Q: A glutamate on one of the target's helices is met by both the framework and CDR2 of a nanobody. The target is a DUF6455 domain-containing protein, with this sequence: MLGDEARHFWMARSVARVMGLNLAEQMRRGRLRPEEYEVMVAACRGCALVEQCEKWLAEPRVQASTTPPGCRISGPLTRLRRAG
The nanobody, numbered sequentially along its chain, starts as: QVQLQESGGGLVQAGGSLRLSCAASERSLSDYVIGWFRQAPGREREFLAQILWSGGSTYYAESVKDRTTISRDNAKNTVYLEMNNLNADDTGIYFCAALDLREIDEGLRYQYWGQGTQVTVSS

A model of the two together, with the target as the first chain:
């Protein structure tokens, strides 16, 4: 539990950042409600693909148009990217 | 597929409190978020509070945070909403809803909804 909370908290934000999104800014602009953000973090915490996601994040820095394959939060992140 | 039943609505005096129950029929709620919403006549449905069943983490809408508590009873598969210091603006139909964390959509919409329970606050 201890490491998992810290790990996926950063992981959701990191995936967003690689896609060109700042989740804190999306919340400030009202495009992402705080309760929606909590759902995204919770979904990410329960995801079985954490190690694959970490490898994806560690790849050479290229801004991505999509999430890692199988990412539970792909839908919401894609929605936010289109709005932005 | 989870089914939800609200209870505990009715007539409440201004300054009083409400306690609503949401009984869930699903065998396991571990991957669900359960939320409470309300809808006053002529207004859009308003988020009030949510609880992650696994771990019990809660989140509240800022407008009601100071006077609202969401909780769960694992043994009864039930989520409760308590709200204090009621006023006329709290009148409306209160709904519980469930969201499956394994299959969230791009809109992050709650997927399963109860029928609602009416709460009326009198002066």
């Amino acid at each position: 539990m201890l490491g998992d909370e810290a790990r996926h908290f950063w992981m959701a934000r990191s995936v967003a950042r690689v896609m060109g999104l700042n989740l804190a800014e999306q919340m400030r602009r009202g495009r992402l409600r705080p309760e929606e953000y909590e759902v995204m973090v919770a979904a990410c915490r329960g995801c079985a693909l954490v190690e694959q996601c970490e490898k994806w994040l560690a790849e050479p820095r290229v801004q991505a148009s999509t999430t890692p394959p199988g990412c539970r939060i792909s839908g919401p992140l894609t929605r936010l990217r289109r709005a932005g | 597929q989870v089914q939800l039943q609200e209870s505990g609505g009715g007539l409440v005096q201004a300054g009083g409190s409400l306690r609503l129950s949401c009984a869930a029929s699903e065998r396991s709620l571990s991957d669900y978020v359960i939320g409470w919403f309300r809808q006053a006549p002529g207004r859009e449905r308003e988020f009030l509070a949510q609880i992650l069943w696994s771990g019990g983490s809660t989140y509240y809408a800022e407008s009601v945070k100071d006077r609202t508590t969401i909780s769960r009873d694992n043994a009864k598969n039930t989520v409760y909403l308590e709200m204090n210091n009621l006023n006329a603006d709290d009148t409306g139909i209160y709904f519980c809803a469930a969201l499956d964390l394994r299959e969230i959509d791009e809109g992050l919409r709650y997927q399963y909804w109860g029928q609602g329970t009416q709460v009326t606050v009198s002066s």
How do the two fit together?

A: All structures and binding outcomes here are model predictions, not laboratory measurements. That glutamate is the target's E35, touched by the binder's F47, Q50 and Y59. CDR3 covers the target's V39, M40, A42 and A43 on the same helix and reaches another helix, which carries R79 and R82. Each mutant is compared with the reference, the best design so far.

Q: What does G107P do? This CDR3 glycine only grazes the target's E36 and R79.

A: It is predicted to impair binding severely, and the model finds no reliable placement for the nanobody. Proline restricts the backbone and removes its amide hydrogen, which may distort the loop between the binder's contact residues E106 and L108.

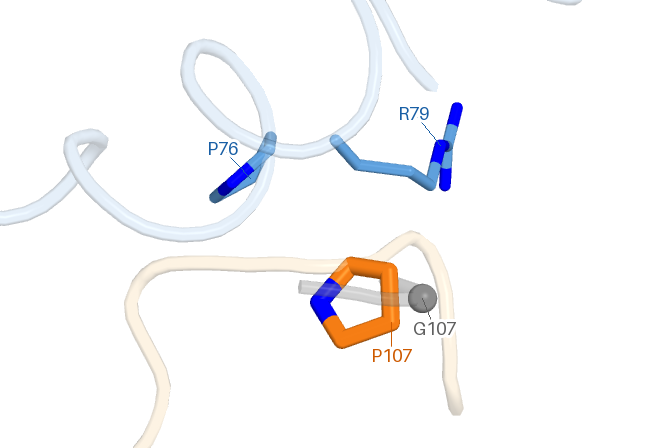
G107P overlaid on the reference pose near the target's P76 and R79, with the old residue gray, the new side chain orange and target residues blue. Throughout, dashed lines are the polar contacts of just the one model drawn; only those that persist from model to model count as bonds in the text.

Q: What about G107Y+Y110F? Besides replacing that glycine, it changes CDR3's Y110, which has no consistent contact with the target.

A: The pair is computed to be highly unfavorable, leaving the docking uncertain. Either the added ring or the lost hydroxyl could be responsible, and this mutant cannot separate them.

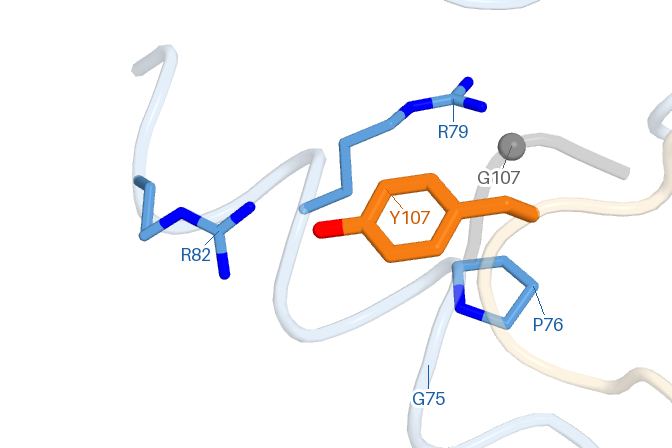
G107Y overlaid on the reference pose, with the target's G75, P76, R79 and R82.

Q: In CDR3, L101 rests against the target's A42 and A43. How does L101F fare?

A: This mutant is expected to be a much weaker binder, with no dependable binding geometry. Alanines let a partner come close to the helix backbone, and a rigid phenyl ring probably cannot fit where leucine does.

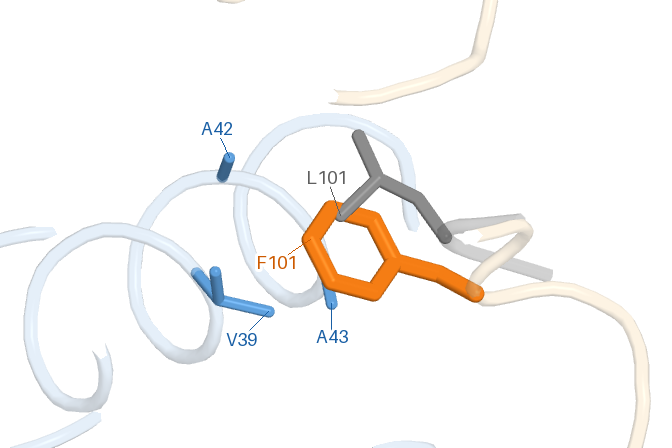
L101F overlaid on the reference pose, with the target's V39, A42 and A43.

Q: Take S54M+G107Y. S54 in CDR2 has no regular partner, and G107 only brushes the target's E36 and R79.

A: Together they are predicted to improve binding, and this mutant becomes the reference. M54 reaches the target's L2, a natural hydrophobic partner, while Y107 lies against the target's R79, as aromatic rings often do with arginine. Neither mutation can be credited alone. Tyrosine evidently can fit at 107, which casts suspicion on Y110F in the earlier pair.

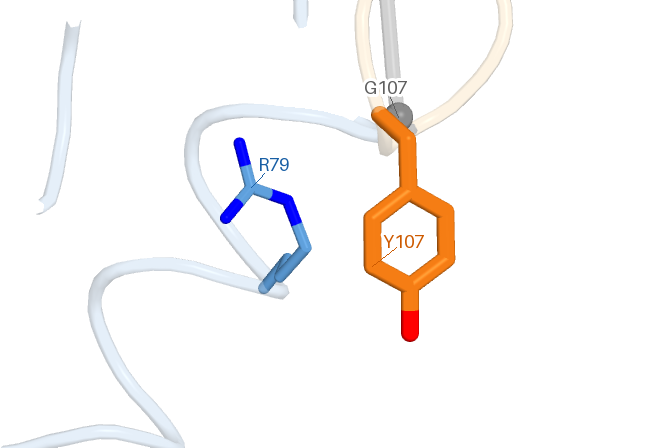
G107Y beside the target's R79.

Q: And Y59K+E103K? Y59 in CDR2 leans on the target's P34, E35 and E38, while E103 in CDR3 makes no lasting contact.

A: The combination is computed to be favorable, so both lysines are carried forward. K59 gives up P34 but stays against the two glutamates, and K103 remains without a partner. The binder's S57 gains a hydrogen bond to the target's E38, its L52 shifts from the target's L2 to E38, and its L101 picks up the target's V39. Added positive charge plausibly suits this acidic helix, though each lysine's share is unknown.

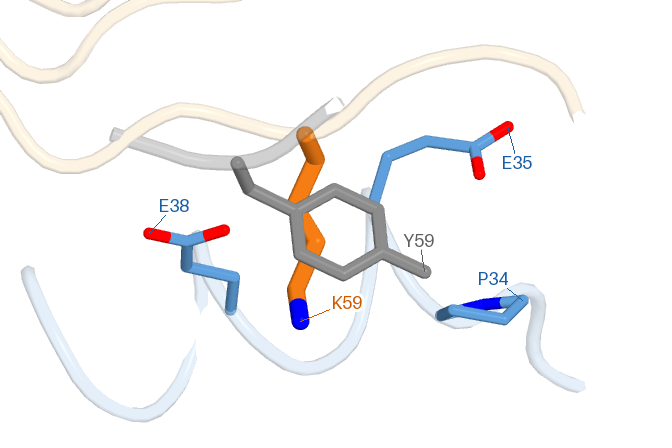
Y59K with the target's P34, E35 and E38.

Q: L99 in CDR3 sits against the target's V39. What happens with L99P?

A: Proline here is predicted to be very harmful, and no convincing complex emerges. It probably shortens the reach toward the valine and may also bend the start of CDR3.

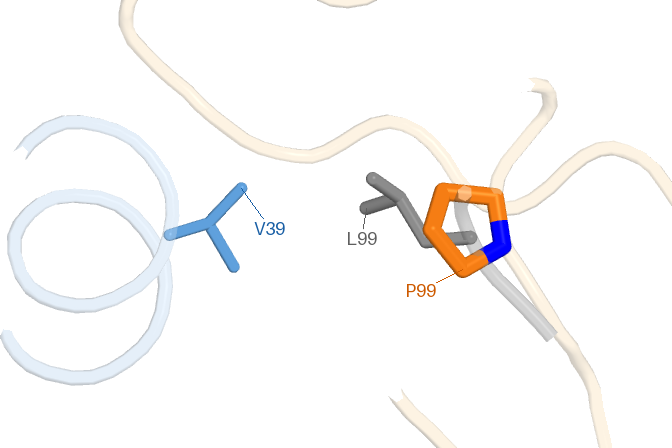
L99P overlaid on the reference pose, with the target's V39.

Q: Consider V33F+E106R. V33 in CDR1 just skims the target's V39. E106 in CDR3 touches the target's G75 and R79, hydrogen-bonds to R79 through its backbone and forms a salt bridge with R82.

A: A far weaker binder is expected, one the model cannot place with confidence. Reversing the charge beside two target arginines would likely turn attraction into repulsion, but the larger ring at 33 could also interfere.

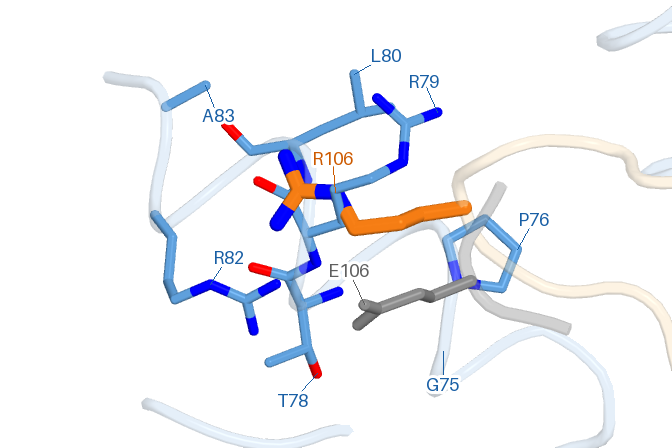
E106R overlaid on the reference pose, with the target's G75, P76, T78, R79, L80, R82 and A83.

Q: What of L101I+Y107P? L101 now covers the target's V39, A42 and A43, and Y107 lies along its R79.

A: These mutations are predicted to impair binding greatly, and the pose is unresolved. Proline at 107 is already unfavorable alone in the starting design, so it may suffice as an explanation. Isoleucine's own effect stays unknown.

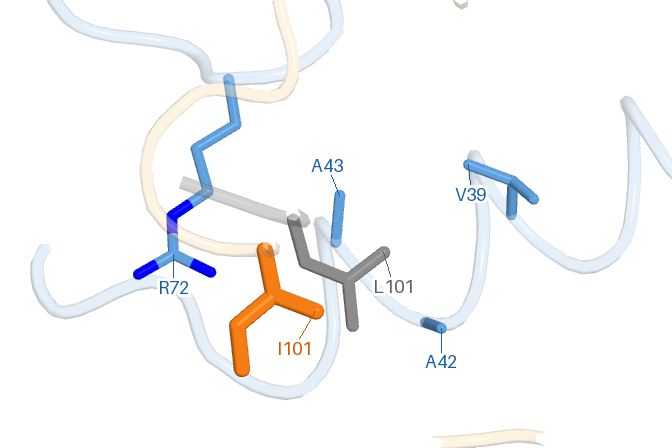
L101I overlaid on the reference pose, with the target's V39, A42, A43 and R72.

Q: M54 in CDR2 contacts the target's L2. How does M54Q compare?

A: It is predicted to be helpful and joins the reference. Q54 touches the target's M1 and L2 and hydrogen-bonds to the backbone of L2. The binder's L52 returns from the target's E38 to L2, and its I104 loses the target's R72. Glutamine likely keeps methionine's reach while adding an amide that can pair with exposed backbone in this terminal loop.

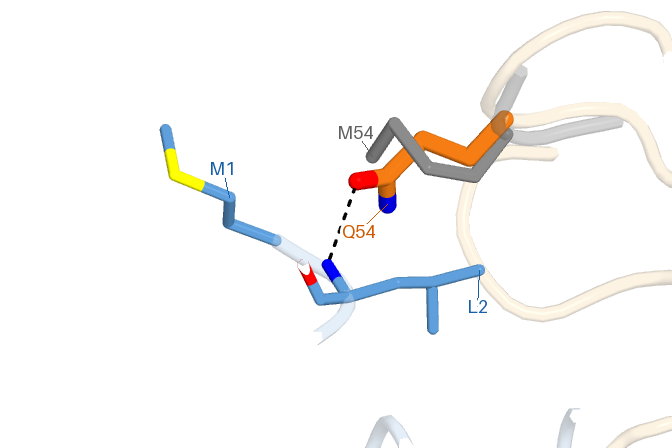
M54Q with the target's M1 and L2.

Q: How about D105W+L108F, both in CDR3? D105 makes only glancing contact with the target's P76, and L108 nestles against its E36, M40 and P76.

A: The result is computed to be strongly unfavorable. F108 keeps leucine's partners and adds the target's L32 and V39, and W105 forms a backbone-to-backbone hydrogen bond with the target's G75. However, the binder's E106 loses its contacts with G75 and R79, including the hydrogen bond. The added bulk appears to displace this part of the loop, costing more than the new contacts repay.

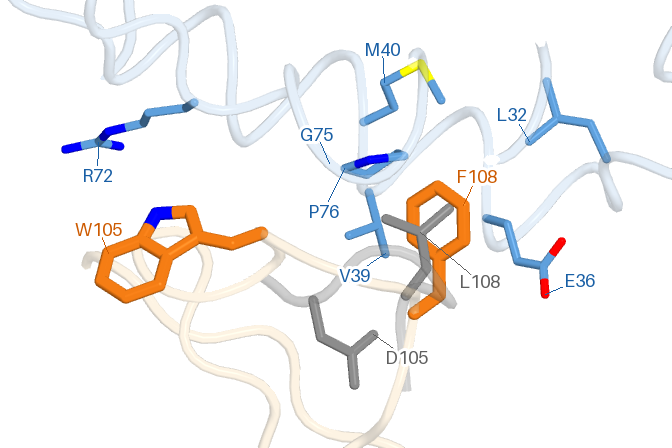
D105W+L108F with the target's L32, E36, V39, M40, R72, G75 and P76.

Q: What does L99I do to the binder leucine that meets the target's V39?

A: It is predicted to be harmless but no real gain, so the reference stands. I99 still meets V39, presumably because its size and hydrophobicity match leucine's. The binder's Q54 and S57 lose their hydrogen bonds and its R102 leaves the target's R72, so those contacts may not be individually decisive.

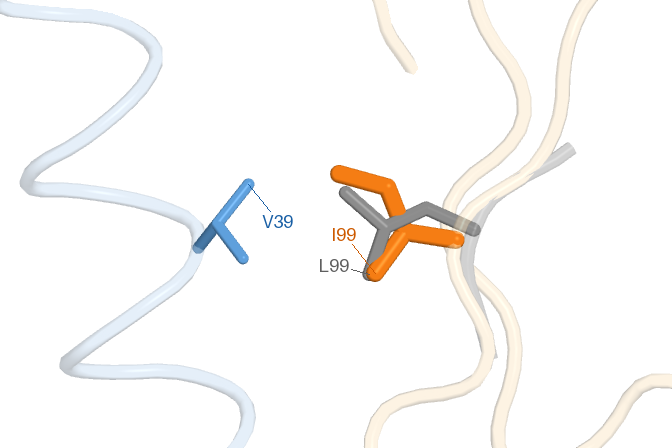
L99I beside the target's V39.

Q: And L52F+R102L? L52 in CDR2 touches the target's L2 and A42, and R102 in CDR3 rests on its R72.

A: This mutant is expected to be a weaker binder. F52 keeps A42 but trades L2 for the target's E38 and V39, while L102 scarcely reaches R72. The binder's Q54 loses the target's M1, and the hydrogen bonds from Q54 and S57 disappear. The ring may shift CDR2, though the shorter side chain at 102 could share the blame.

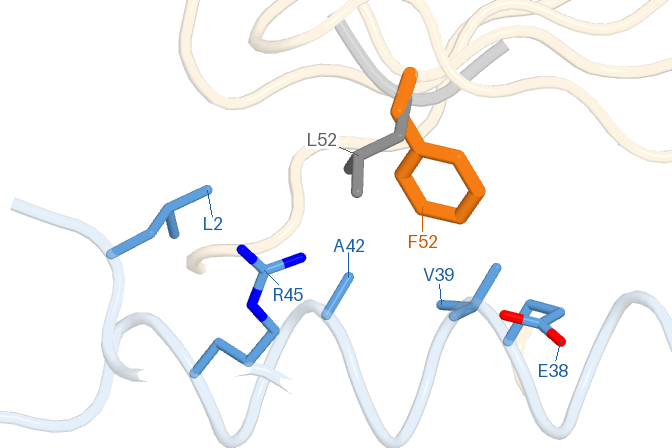
L52F with the target's L2, E38, V39, A42 and R45.

Q: How does L99W fare, again at the leucine facing the target's V39?

A: Tryptophan is computed to be deeply unfavorable, with no trustworthy docked arrangement. Taken with the proline and isoleucine results, this suggests a space that fits an aliphatic side chain of about leucine's size.

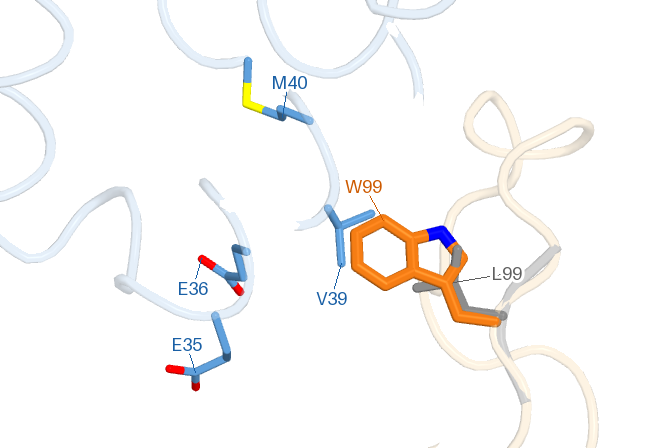
L99W overlaid on the reference pose, with the target's E35, E36, V39 and M40.

Q: What about S30R+L99I? S30 in CDR1 has no settled contact, and L99 touches the target's V39.

A: Predicted binding is essentially unchanged, and neither mutation is kept. I99 holds on to V39, and R30 only brushes the target's M1. The binder's Q54 loses M1, its S57 loses the hydrogen bond to the target's E38, and its R102 loses the target's R72. Since L99I alone is also neutral, the arginine seems to add little.

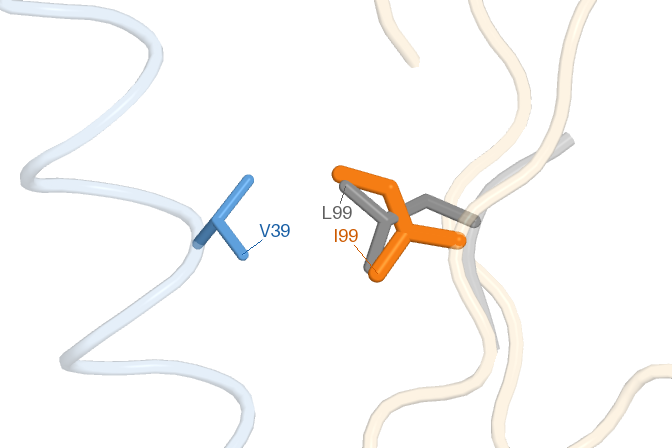
L99I, as part of S30R+L99I, beside the target's V39.

Q: Y107 in CDR3 lies against the target's R79. What does Y107F change?

A: It is predicted to be neither helpful nor harmful, and tyrosine stays. F107 makes the same contact, suggesting that the ring provides it and the hydroxyl is dispensable.

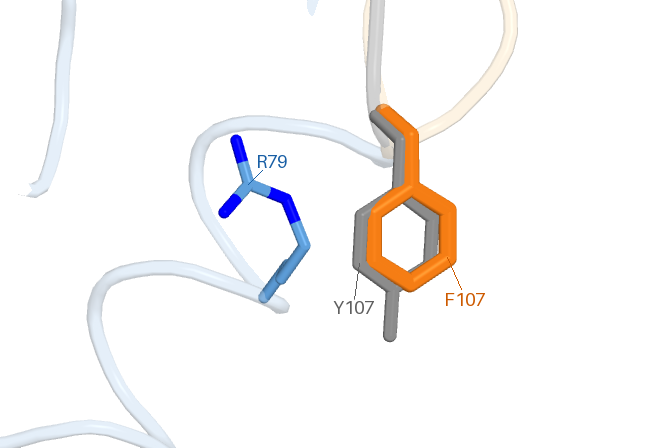
Y107F beside the target's R79.

Q: Consider Q54W+L101R. Q54 touches the target's M1 and L2 and hydrogen-bonds to the L2 backbone, while L101 sits on the target's A42 and A43.

A: The pair is predicted to impair binding badly, and the model settles on no clear pose. Tryptophan removes glutamine's side-chain amide, and arginine brings a long, charged group onto a nonpolar patch. Either could account for the loss.

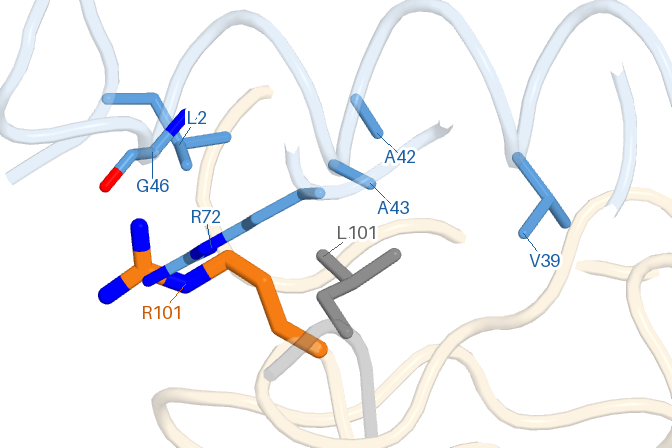
L101R overlaid on the reference pose, with the target's L2, V39, A42, A43, G46 and R72.

Q: Which design comes out best overall?

A: The one carrying S54Q+Y59K+E103K+G107Y. It is expected to be a much stronger binder than the start, although its modelled interface is only moderately certain. Its sequence is: QVQLQESGGGLVQAGGSLRLSCAASERSLSDYVIGWFRQAPGREREFLAQILWQGGSTKYAESVKDRTTISRDNAKNTVYLEMNNLNADDTGIYFCAALDLRKIDEYLRYQYWGQGTQVTVSS

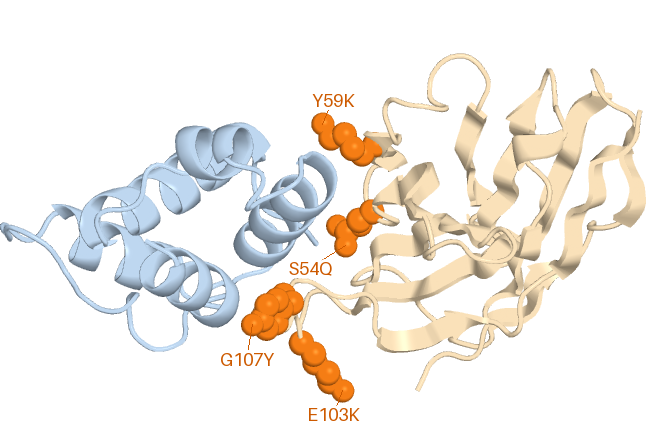
The whole final complex, with the target pale blue, the binder pale orange and side chains that differ from the start as orange spheres.

Q: What does this target want from a binder?

A: The predictions favor medium-sized aliphatic side chains on its hydrophobic patch: leucine or isoleucine at binder position 99 for the target's V39, leucine at 101 for its A42 and A43, and leucine at 108 for its M40 and P76. The binder's L52 and I104 extend that packing.

Around the patch, they favor complementary chemistry. The binder's F47, Q50, S57 and K59 meet the target's acidic E35 and E38, and its Q54 bonds to the target's L2 backbone. On the basic side, the binder's E106 engages the target's R79 and R82, with tyrosine or phenylalanine at 107 against R79.

They disfavor proline at binder positions 99 and 107, tryptophan at 99 and phenylalanine at 101. Added bulk at 52, 105 or 108 and a positive charge at 106 also look risky, although that evidence comes only from paired mutations.